Q: The target is the Ran guanine nucleotide release factor from Digenea, possibly one domain of it.

Target sequence: MQSHPLFDGAFQCLLPTNVVDASDLRQIPDNQEVFVHPSTSQSITIDILEYVDASNHEDAARMHFNEIGAANEATDSNISSLRTVSLHNPDPYCSSVVLLSGQQKVSKFNQSNEDVVFIYMALYRYTQFQADVLVVVNNPDGEDGSIIHSPSSGHNQVHFTSQNNNNNDTSYSTDLTWSQNEINTILPSLRLINSNVFAS

Starting minibinder: RLRRFRRRFRRRRREIDVDRIFEFFRRRDPEIDSIDSPKFRVLLELWQELEREYEDYEDDGDGYRRALLRFLQFLQFIR

The two are predicted to dock like this:
């Protein structure tokens, strides 16, 4: 994990050391930072948005999650957990932090069949600036922890020992999937450094 | 509906290096073994088409999110 500046240093957060900054690969909207995993479909996005007018902060988080589902054209959308948290080292500008985890069923690119995408979201609310900032980790393959307790077919020894020696690939390399522990480190790590980012 | 923050941030323009796109694709698909390979050239055209879809979006608060999410879906396609 490494501290990473966001929006020209207006924010910072902890990110995995192996992120690929998507702005090196394409143009990214001016209100977003986008980081992708080098070899999996995992991604991390940070969006600066207008403050949602909701009855409470948890409803604001539900609204943002639902909008992600609408933009994904998800055919199913479920929240697994949702809670307002107090961070160990609170950001003095931040009024509220809400953590949410859930999943959505989303069509594969240009196909009718679907994948489950696990979504981990932190909503940072800056009431004095009328801004909502979302930190989102997208995990399209949600089998990280469940694979271990799902011993279904296929030969285990192939997965476990890889006795078919004699390959020069780097399947054990630095491209490991981002773990739940890394996700749990990323989500609460956002800090506002320079509030002039909100100046009109 | 849910919109990006109204203040326009200074757009960060990055020079896009095709070699970086190639290395990114090669990590994901070993059949892409050269920048001249037909498979890479087809995928690069799709990649650039997705970027043009974003460039057609401007002041729509929700359109930018949809364009980005289509790009993230594309990453699953080339996985």
């Amino acid at each position: 994990m490494q501290s990473h500046p966001l929006f020209d240093g207006a924010f910072q957060c902890l990110l995995p050391t192996n992120v690929v900054d998507a702005s090196d690969l394409r143009q990214i909207p001016d209100n977003q930072e986008v980081f992708v995993h080098p070899s999996t479909s995992q991604s991390i996005t940070i969006d600066i948005l207008e403050y949602v007018d909701a009855s409470n902060h948890e409803d604001a988080a539900r609204m943002h999650f639902n909008e992600i589902g609408a933009a994904n054209e998800a055919t199913d959308s479920n929240i697994s957990s949702l809670r307002t948290v107090s961070l160990h080292n609170p950001d003095p500008y931040c009024s509220s932090v809400v953590l949410l985890s859930g999943q959505q069923k989303v069509s594969k690119f240009n196909q009718s069949n679907e994948d489950v995408v696990f979504i981990y979201m932190a909503l940072y609310r800056y009431t004095q600036f009328q801004a909502d900032v979302l930190v989102v980790v997208n995990n399209p393959d949600g089998e990280d922890g469940s694979i271990i307790h799902s011993p279904s077919s296929g030969h285990n020894q192939v997965h476990f020992t890889s006795q078919n020696n004699n390959n020069n690939d780097t399947s054990y390399s630095t491209d490991l999937t981002w773990s739940q522990n890394e996700i749990n480190t990323i989500l609460p790590s956002l800090r506002l450094i320079n509030s002039n980012v909100f100046a009109s | 509906r849910l919109r990006r923050f109204r203040r326009r941030f200074r757009r960060r323009r990055r020079e896009i290096d095709v070699d970086r796109i190639f290395e990114f694709f090669r990590r994901r698909d070993p059949e892409i073994d050269s920048i001249d390979s037909p498979k890479f050239r087809v995928l690069l055209e799709l990649w650039q088409e997705l970027e043009r879809e974003y460039e057609d979006y401007e002041d729509d608060g929700d359109g930018y999110r949809r364009a980005l999410l289509r790009f993230l879906q594309f990453l699953q396609f080339i996985r």

All structures and binding effects here are computed predictions, not experimental measurements. What does F9L do to the binder?

A: It scores level with the starting design, which remains the incumbent. Phe9, in the binder's opening loop, lies against the target's Asp30, Asn31, Ile48 and Val197. Leucine keeps only Val197, but binder Arg8 gains contact with target Ala199, perhaps compensating.

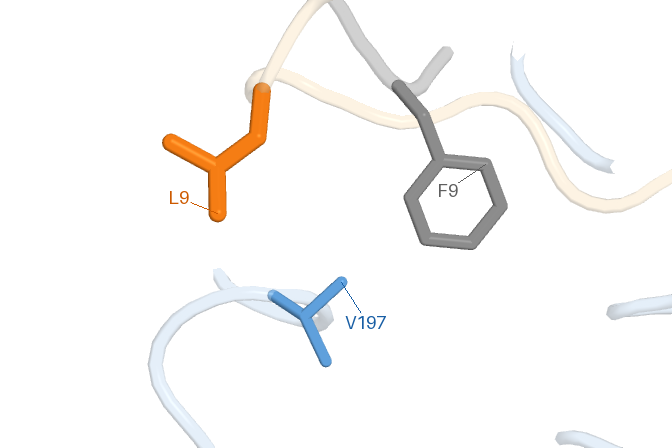
F9L near target Val197, with the old binder overlaid on the new pose (old side chain gray, new orange, target residues blue). The close-ups each come from a single predicted structure, whose polar contacts are dashed; the text follows the consensus of the predictions, so the two can differ.

Q: What about R1H+R12T?

A: No real difference is predicted, and the incumbent stays. In the opening loop, His1 hydrogen-bonds to target Glu67, which arginine only grazed, while Thr12 gives up a faint contact with target Gln27.

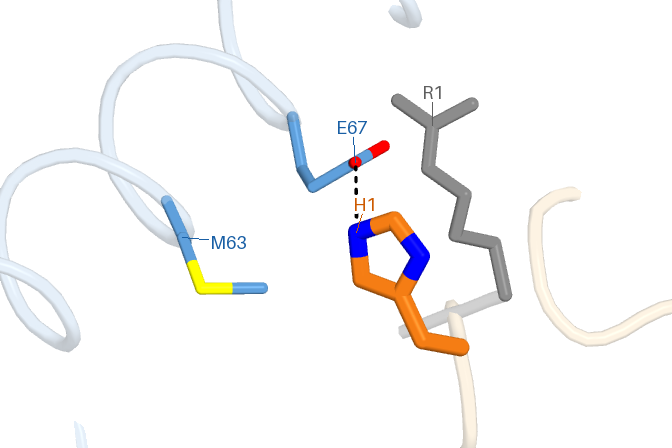
R1H beside target Met63 and Glu67.

Q: How does F77S fare?

A: It is predicted to weaken binding and is dropped. Phe77, on the binder's third helix, rests against target Phe109. Small, polar serine hardly reaches that ring, so lost hydrophobic contact is the likely cause.

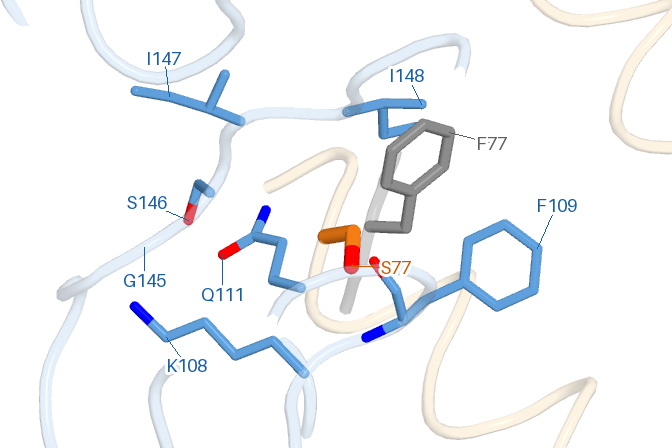
F77S near target Lys108, Phe109 and Gln111.

Q: And R65N+Q73R?

A: This mutant scores above the incumbent and replaces it. Asn65, just before the third helix, loses arginine's salt bridge to target Asp47 and its contact with Ala71. Within that helix, the longer Arg73 reaches target Val117 as well as Val106. Binder Asp62 also no longer sits near the like-charged target Glu67. Either change could be responsible.

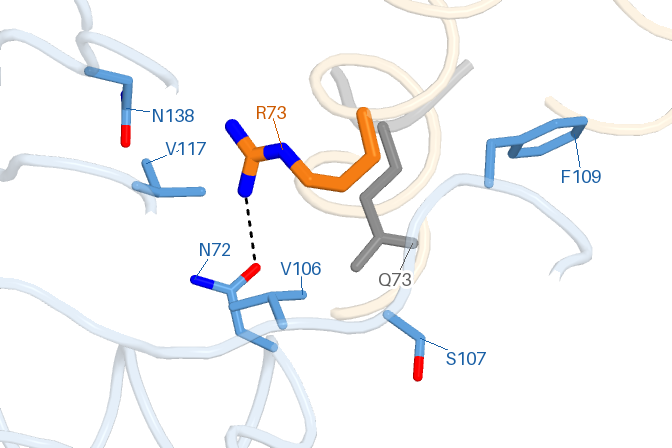
Q73R among target Asn72, Val106, Phe109 and Val117.

Q: What happens with E58W?

A: It is computed to be neutral and is not kept. Glu58, on the second helix, only skims target Pro29 and Asp30. Tryptophan settles against Pro29, a natural partner for an aromatic ring, yet this brings no clear gain.

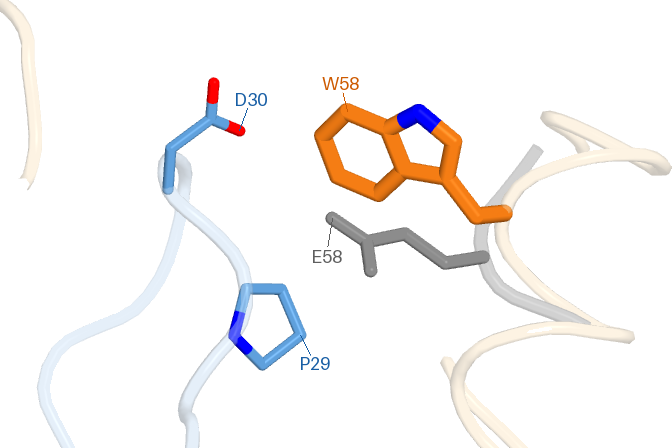
E58W beside target Pro29 and Asp30.

Q: What is the effect of F71E?

A: It is predicted to weaken binding sharply, so the incumbent stands. Phe71, on the third helix, lies against target Arg26. Glutamate forms no salt bridge there and only brushes Arg26, Val34 and Val36. A charge is probably costly in this partly nonpolar spot.

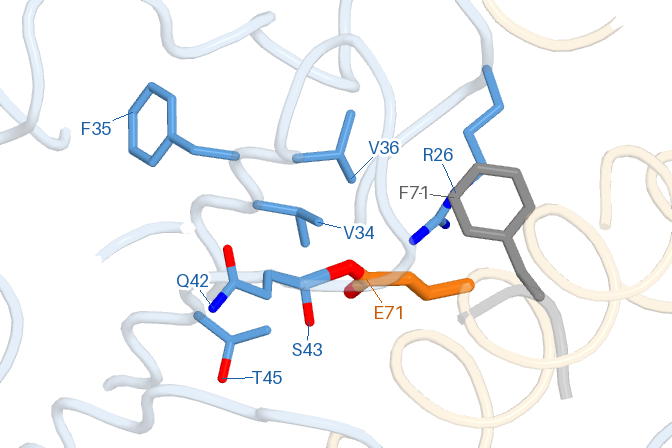
F71E near target Arg26, Val34 and Val36.

Q: How about L72Y+F74M?

A: The pair scores far below the incumbent and is discarded. Both sit on the third helix, where position 72 makes only marginal target contact as leucine or tyrosine. Met74 loses phenylalanine's contact with target Phe109, a plausible cause, though the bulkier Tyr72 may contribute.

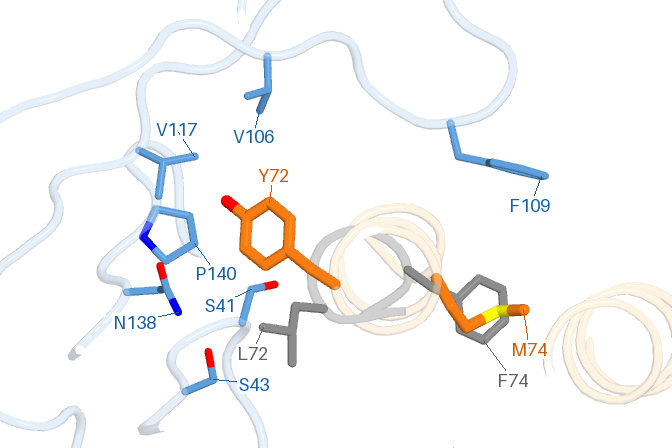
L72Y+F74M with target Ser43, Phe109 and Val117.

Q: What does R20P+R27P do?

A: It is computed to be highly unfavorable and is set aside. The binder loses Arg20's salt bridge to target Asp24 and Arg27's contact with target Pro38. Proline also lacks the backbone NH needed for helical hydrogen bonding, so these changes may distort the first helix.

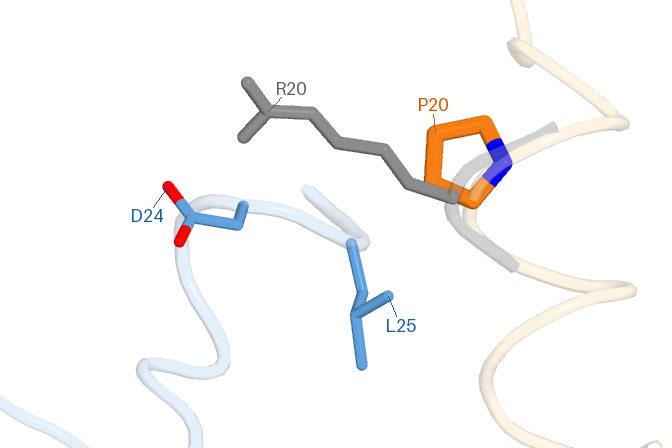
R20P beside target Asp24 and Leu25.

Q: And R11Q+R28K?

A: Predicted binding is essentially unchanged, and the incumbent stays. In the opening loop, Gln11 loses arginine's bonds to target Gln32 and Glu33. On the first helix, Lys28 still hydrogen-bonds to the backbone of target His37 and Thr40, though no longer Pro38, so lysine seems an adequate substitute.

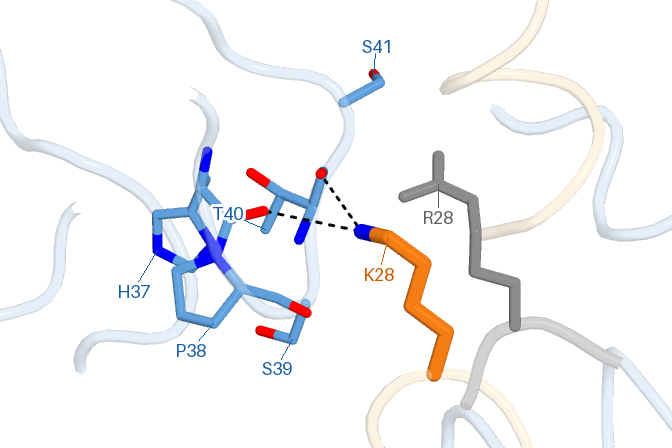
R28K along the target loop from His37 to Ser41.

Q: What comes of F24A?

A: Binding is predicted to weaken greatly, and the change is dropped. From the first helix, Phe24 covers a hydrophobic patch of target Val20, Leu25 and Val36. Alanine is too short to reach them and presumably leaves a gap.

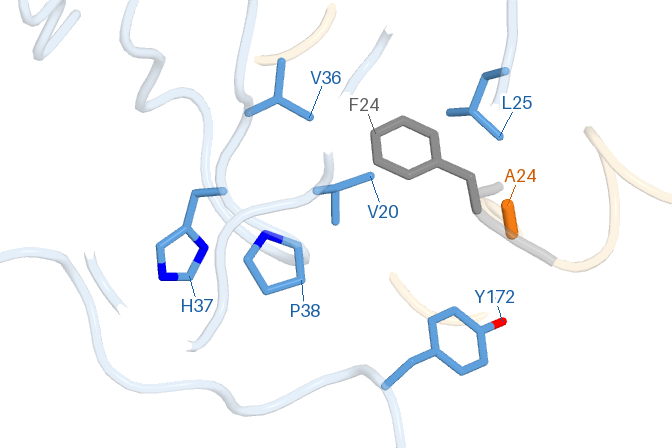
F24A facing target Val20, Leu25 and Val36.

Q: How does L2I fare?

A: It is predicted to strengthen binding and becomes the incumbent. Near the binder's N-terminus, Leu2 contacts target Val52, His64 and Glu67. Isoleucine keeps these and adds Leu49 and Met63, suggesting that its earlier branch point fits this nonpolar recess better.

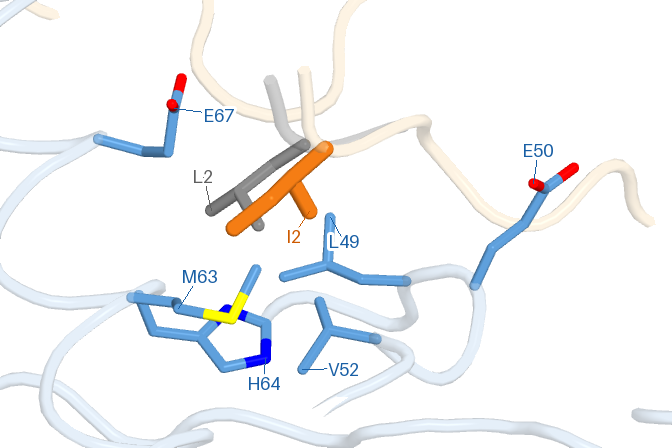
L2I among target Leu49, Val52, Met63, His64 and Glu67.

Q: What about R13N+R27Y?

A: This mutant scores far below the incumbent and is not kept. Loop residue Arg13 only grazed target Gln27, and asparagine loses even that. Tyr27 forfeits arginine's contact with target Pro38, hydrogen bond to Thr174 and salt bridge to Asp175. The binder's pose also shifts, making blame hard to assign.

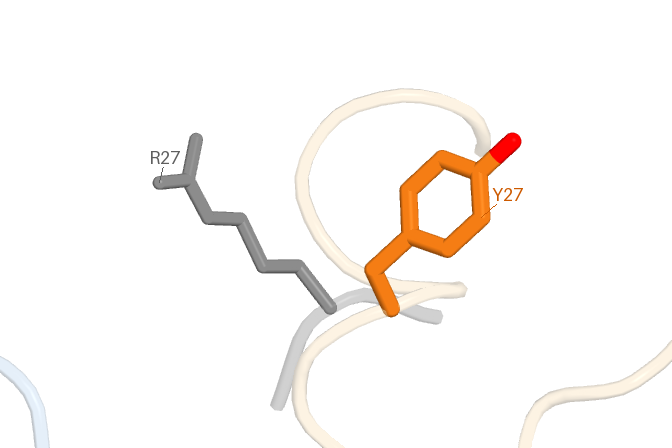
R27Y, with the old binder overlaid on the new pose and no target residue close enough to draw.

Q: And F5K+L72M?

A: The combination is computed to be unfavorable, leaving the incumbent in place. In the opening loop, Lys5 keeps phenylalanine's backbone pairing with target Ile48 and adds hydrogen bonds to the backbone of Phe129 and Gln130. Met72 makes firmer contact with target Val34. Those gains don't explain the outcome, but placing a charge among target Ile48, Leu49 and Phe198 may cost more than they return.

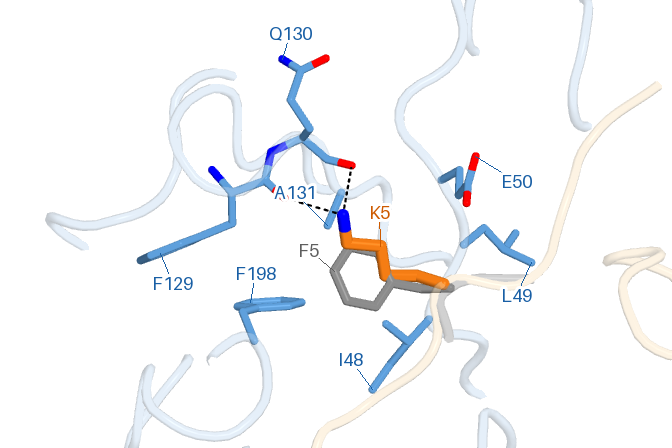
F5K among target Ile48, Leu49, Phe129 and Phe198.

Q: What does R11K do?

A: It scores about even with the incumbent, which stays. Lysine merely rests against target Asp30, losing arginine's contact with Ile28, hydrogen bonds to Asp30 and Gln32, and salt bridge to Glu33. As with the earlier glutamine, these contacts appear dispensable.

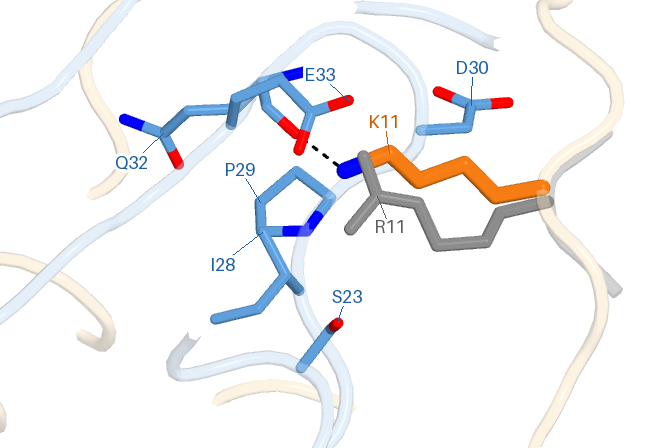
R11K near target Ile28, Asp30, Gln32 and Glu33.

Q: What happens with E58W+L68F?

A: Together they are predicted to strengthen binding, and this mutant becomes the incumbent. Trp58 removes a negative charge near target Asp30 and lies against Gln27 and Pro29. On the third helix, Phe68 sits firmly on target Gln32, Val34 and Thr45, where leucine made only glancing contact. E58W alone was neutral in an earlier incumbent, so the gain probably comes from Phe68 or the combination.

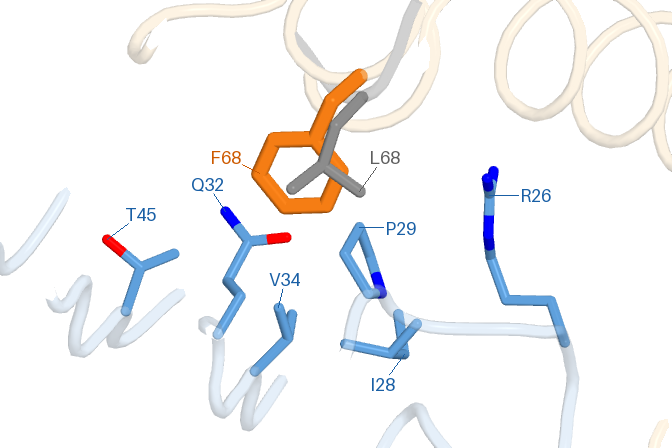
L68F against target Gln32, Val34 and Thr45.

Q: How about Y54M?

A: The computed effect is negligible, and the incumbent stays. On the second helix, Tyr54 contacts target Pro29 and hydrogen-bonds to Gln32, whereas methionine just brushes Arg26. Neither tyrosine contact seems essential.

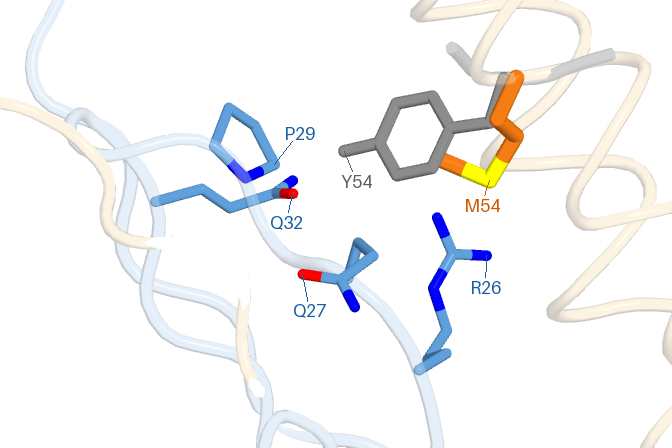
Y54M near target Arg26, Pro29 and Gln32.

Q: And L46I+W47Y?

A: This is computed to be strongly unfavorable and is discarded. On the second helix, Ile46 gains contact with target Phe109, which leucine lacked. Tyr47 keeps a hydrogen bond to the backbone of target Leu25 and adds one to Arg26, but loses tryptophan's nonpolar contact with Leu25, as does binder Ile21. Uncovering that leucine may be the cost, although isoleucine also suits helices less well.

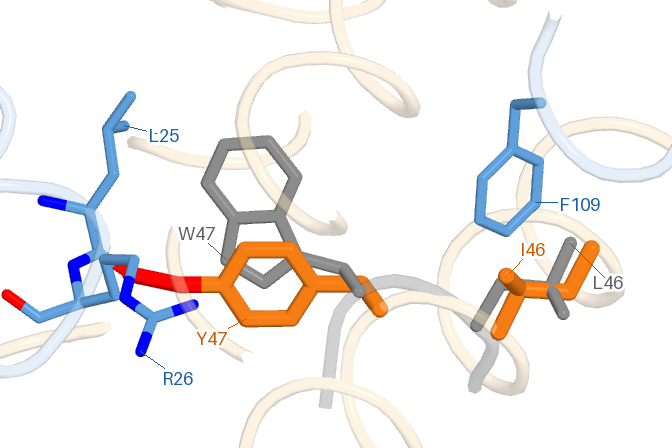
L46I+W47Y with target Leu25, Arg26 and Phe109.

Q: What is the effect of R3K+F74Q?

A: It scores far below the incumbent and is dropped. Lys3 preserves arginine's backbone pairing with target Glu50, and Gln74 still touches target Phe109, so these contacts explain little. Both mutants that replace Phe74 fare badly, hinting that its ring matters, though neither isolates it.

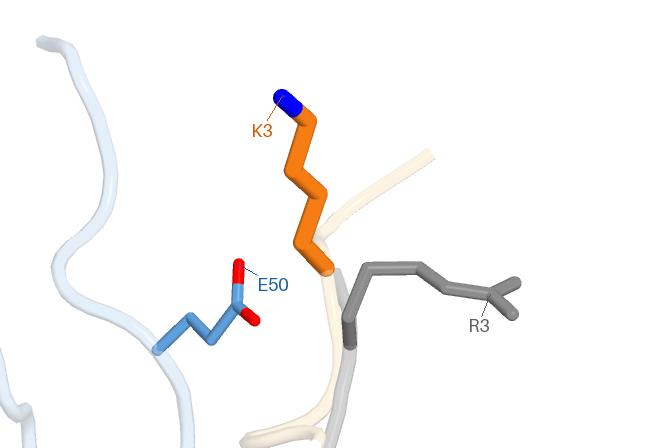
R3K beside target Glu50.

Q: Which design is best overall?

A: The one carrying L2I+E58W+R65N+L68F+Q73R. It scores far above the start, with a confidently predicted interface.

Final sequence: RIRRFRRRFRRRRREIDVDRIFEFFRRRDPEIDSIDSPKFRVLLELWQELEREYEDYWDDGDGYNRAFLRFLRFLQFIR

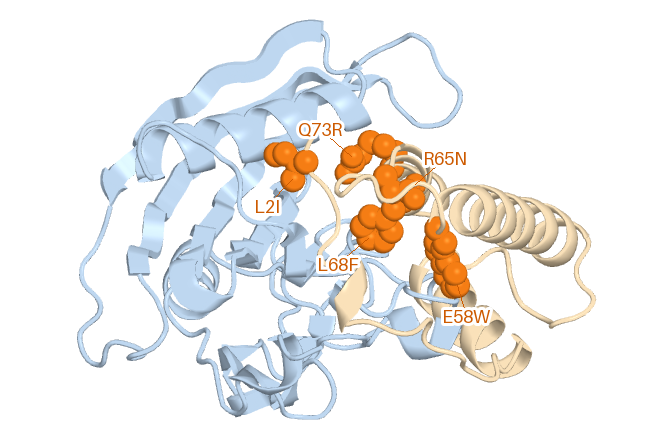
The final complex, with the target pale blue, the binder pale orange and side chains that differ from the start as orange spheres.

Q: What does this target want from a binder?

A: The predictions favor well-fitted hydrophobic side chains. Single changes give the clearest evidence: binder Phe24 over target Val20, Leu25 and Val36; Phe71 against Arg26; Phe77 against Phe109; and Ile2 beside Leu49 and Met63.

Paired changes suggest, less firmly, keeping binder Phe5, Trp47 and Phe74, along with Arg20 near target Asp24 and Arg27 near Pro38. They also favor Phe68 with Trp58, and Arg73 with Asn65. Binder positions 1, 9, 11, 12, 28 and 54 tolerate the substitutions tried.

The predictions argue against shrinking the anchoring aromatics, making them polar or charged, and putting prolines in the first helix. Extra hydrogen bonds do not appear to make up for lost hydrophobic fit.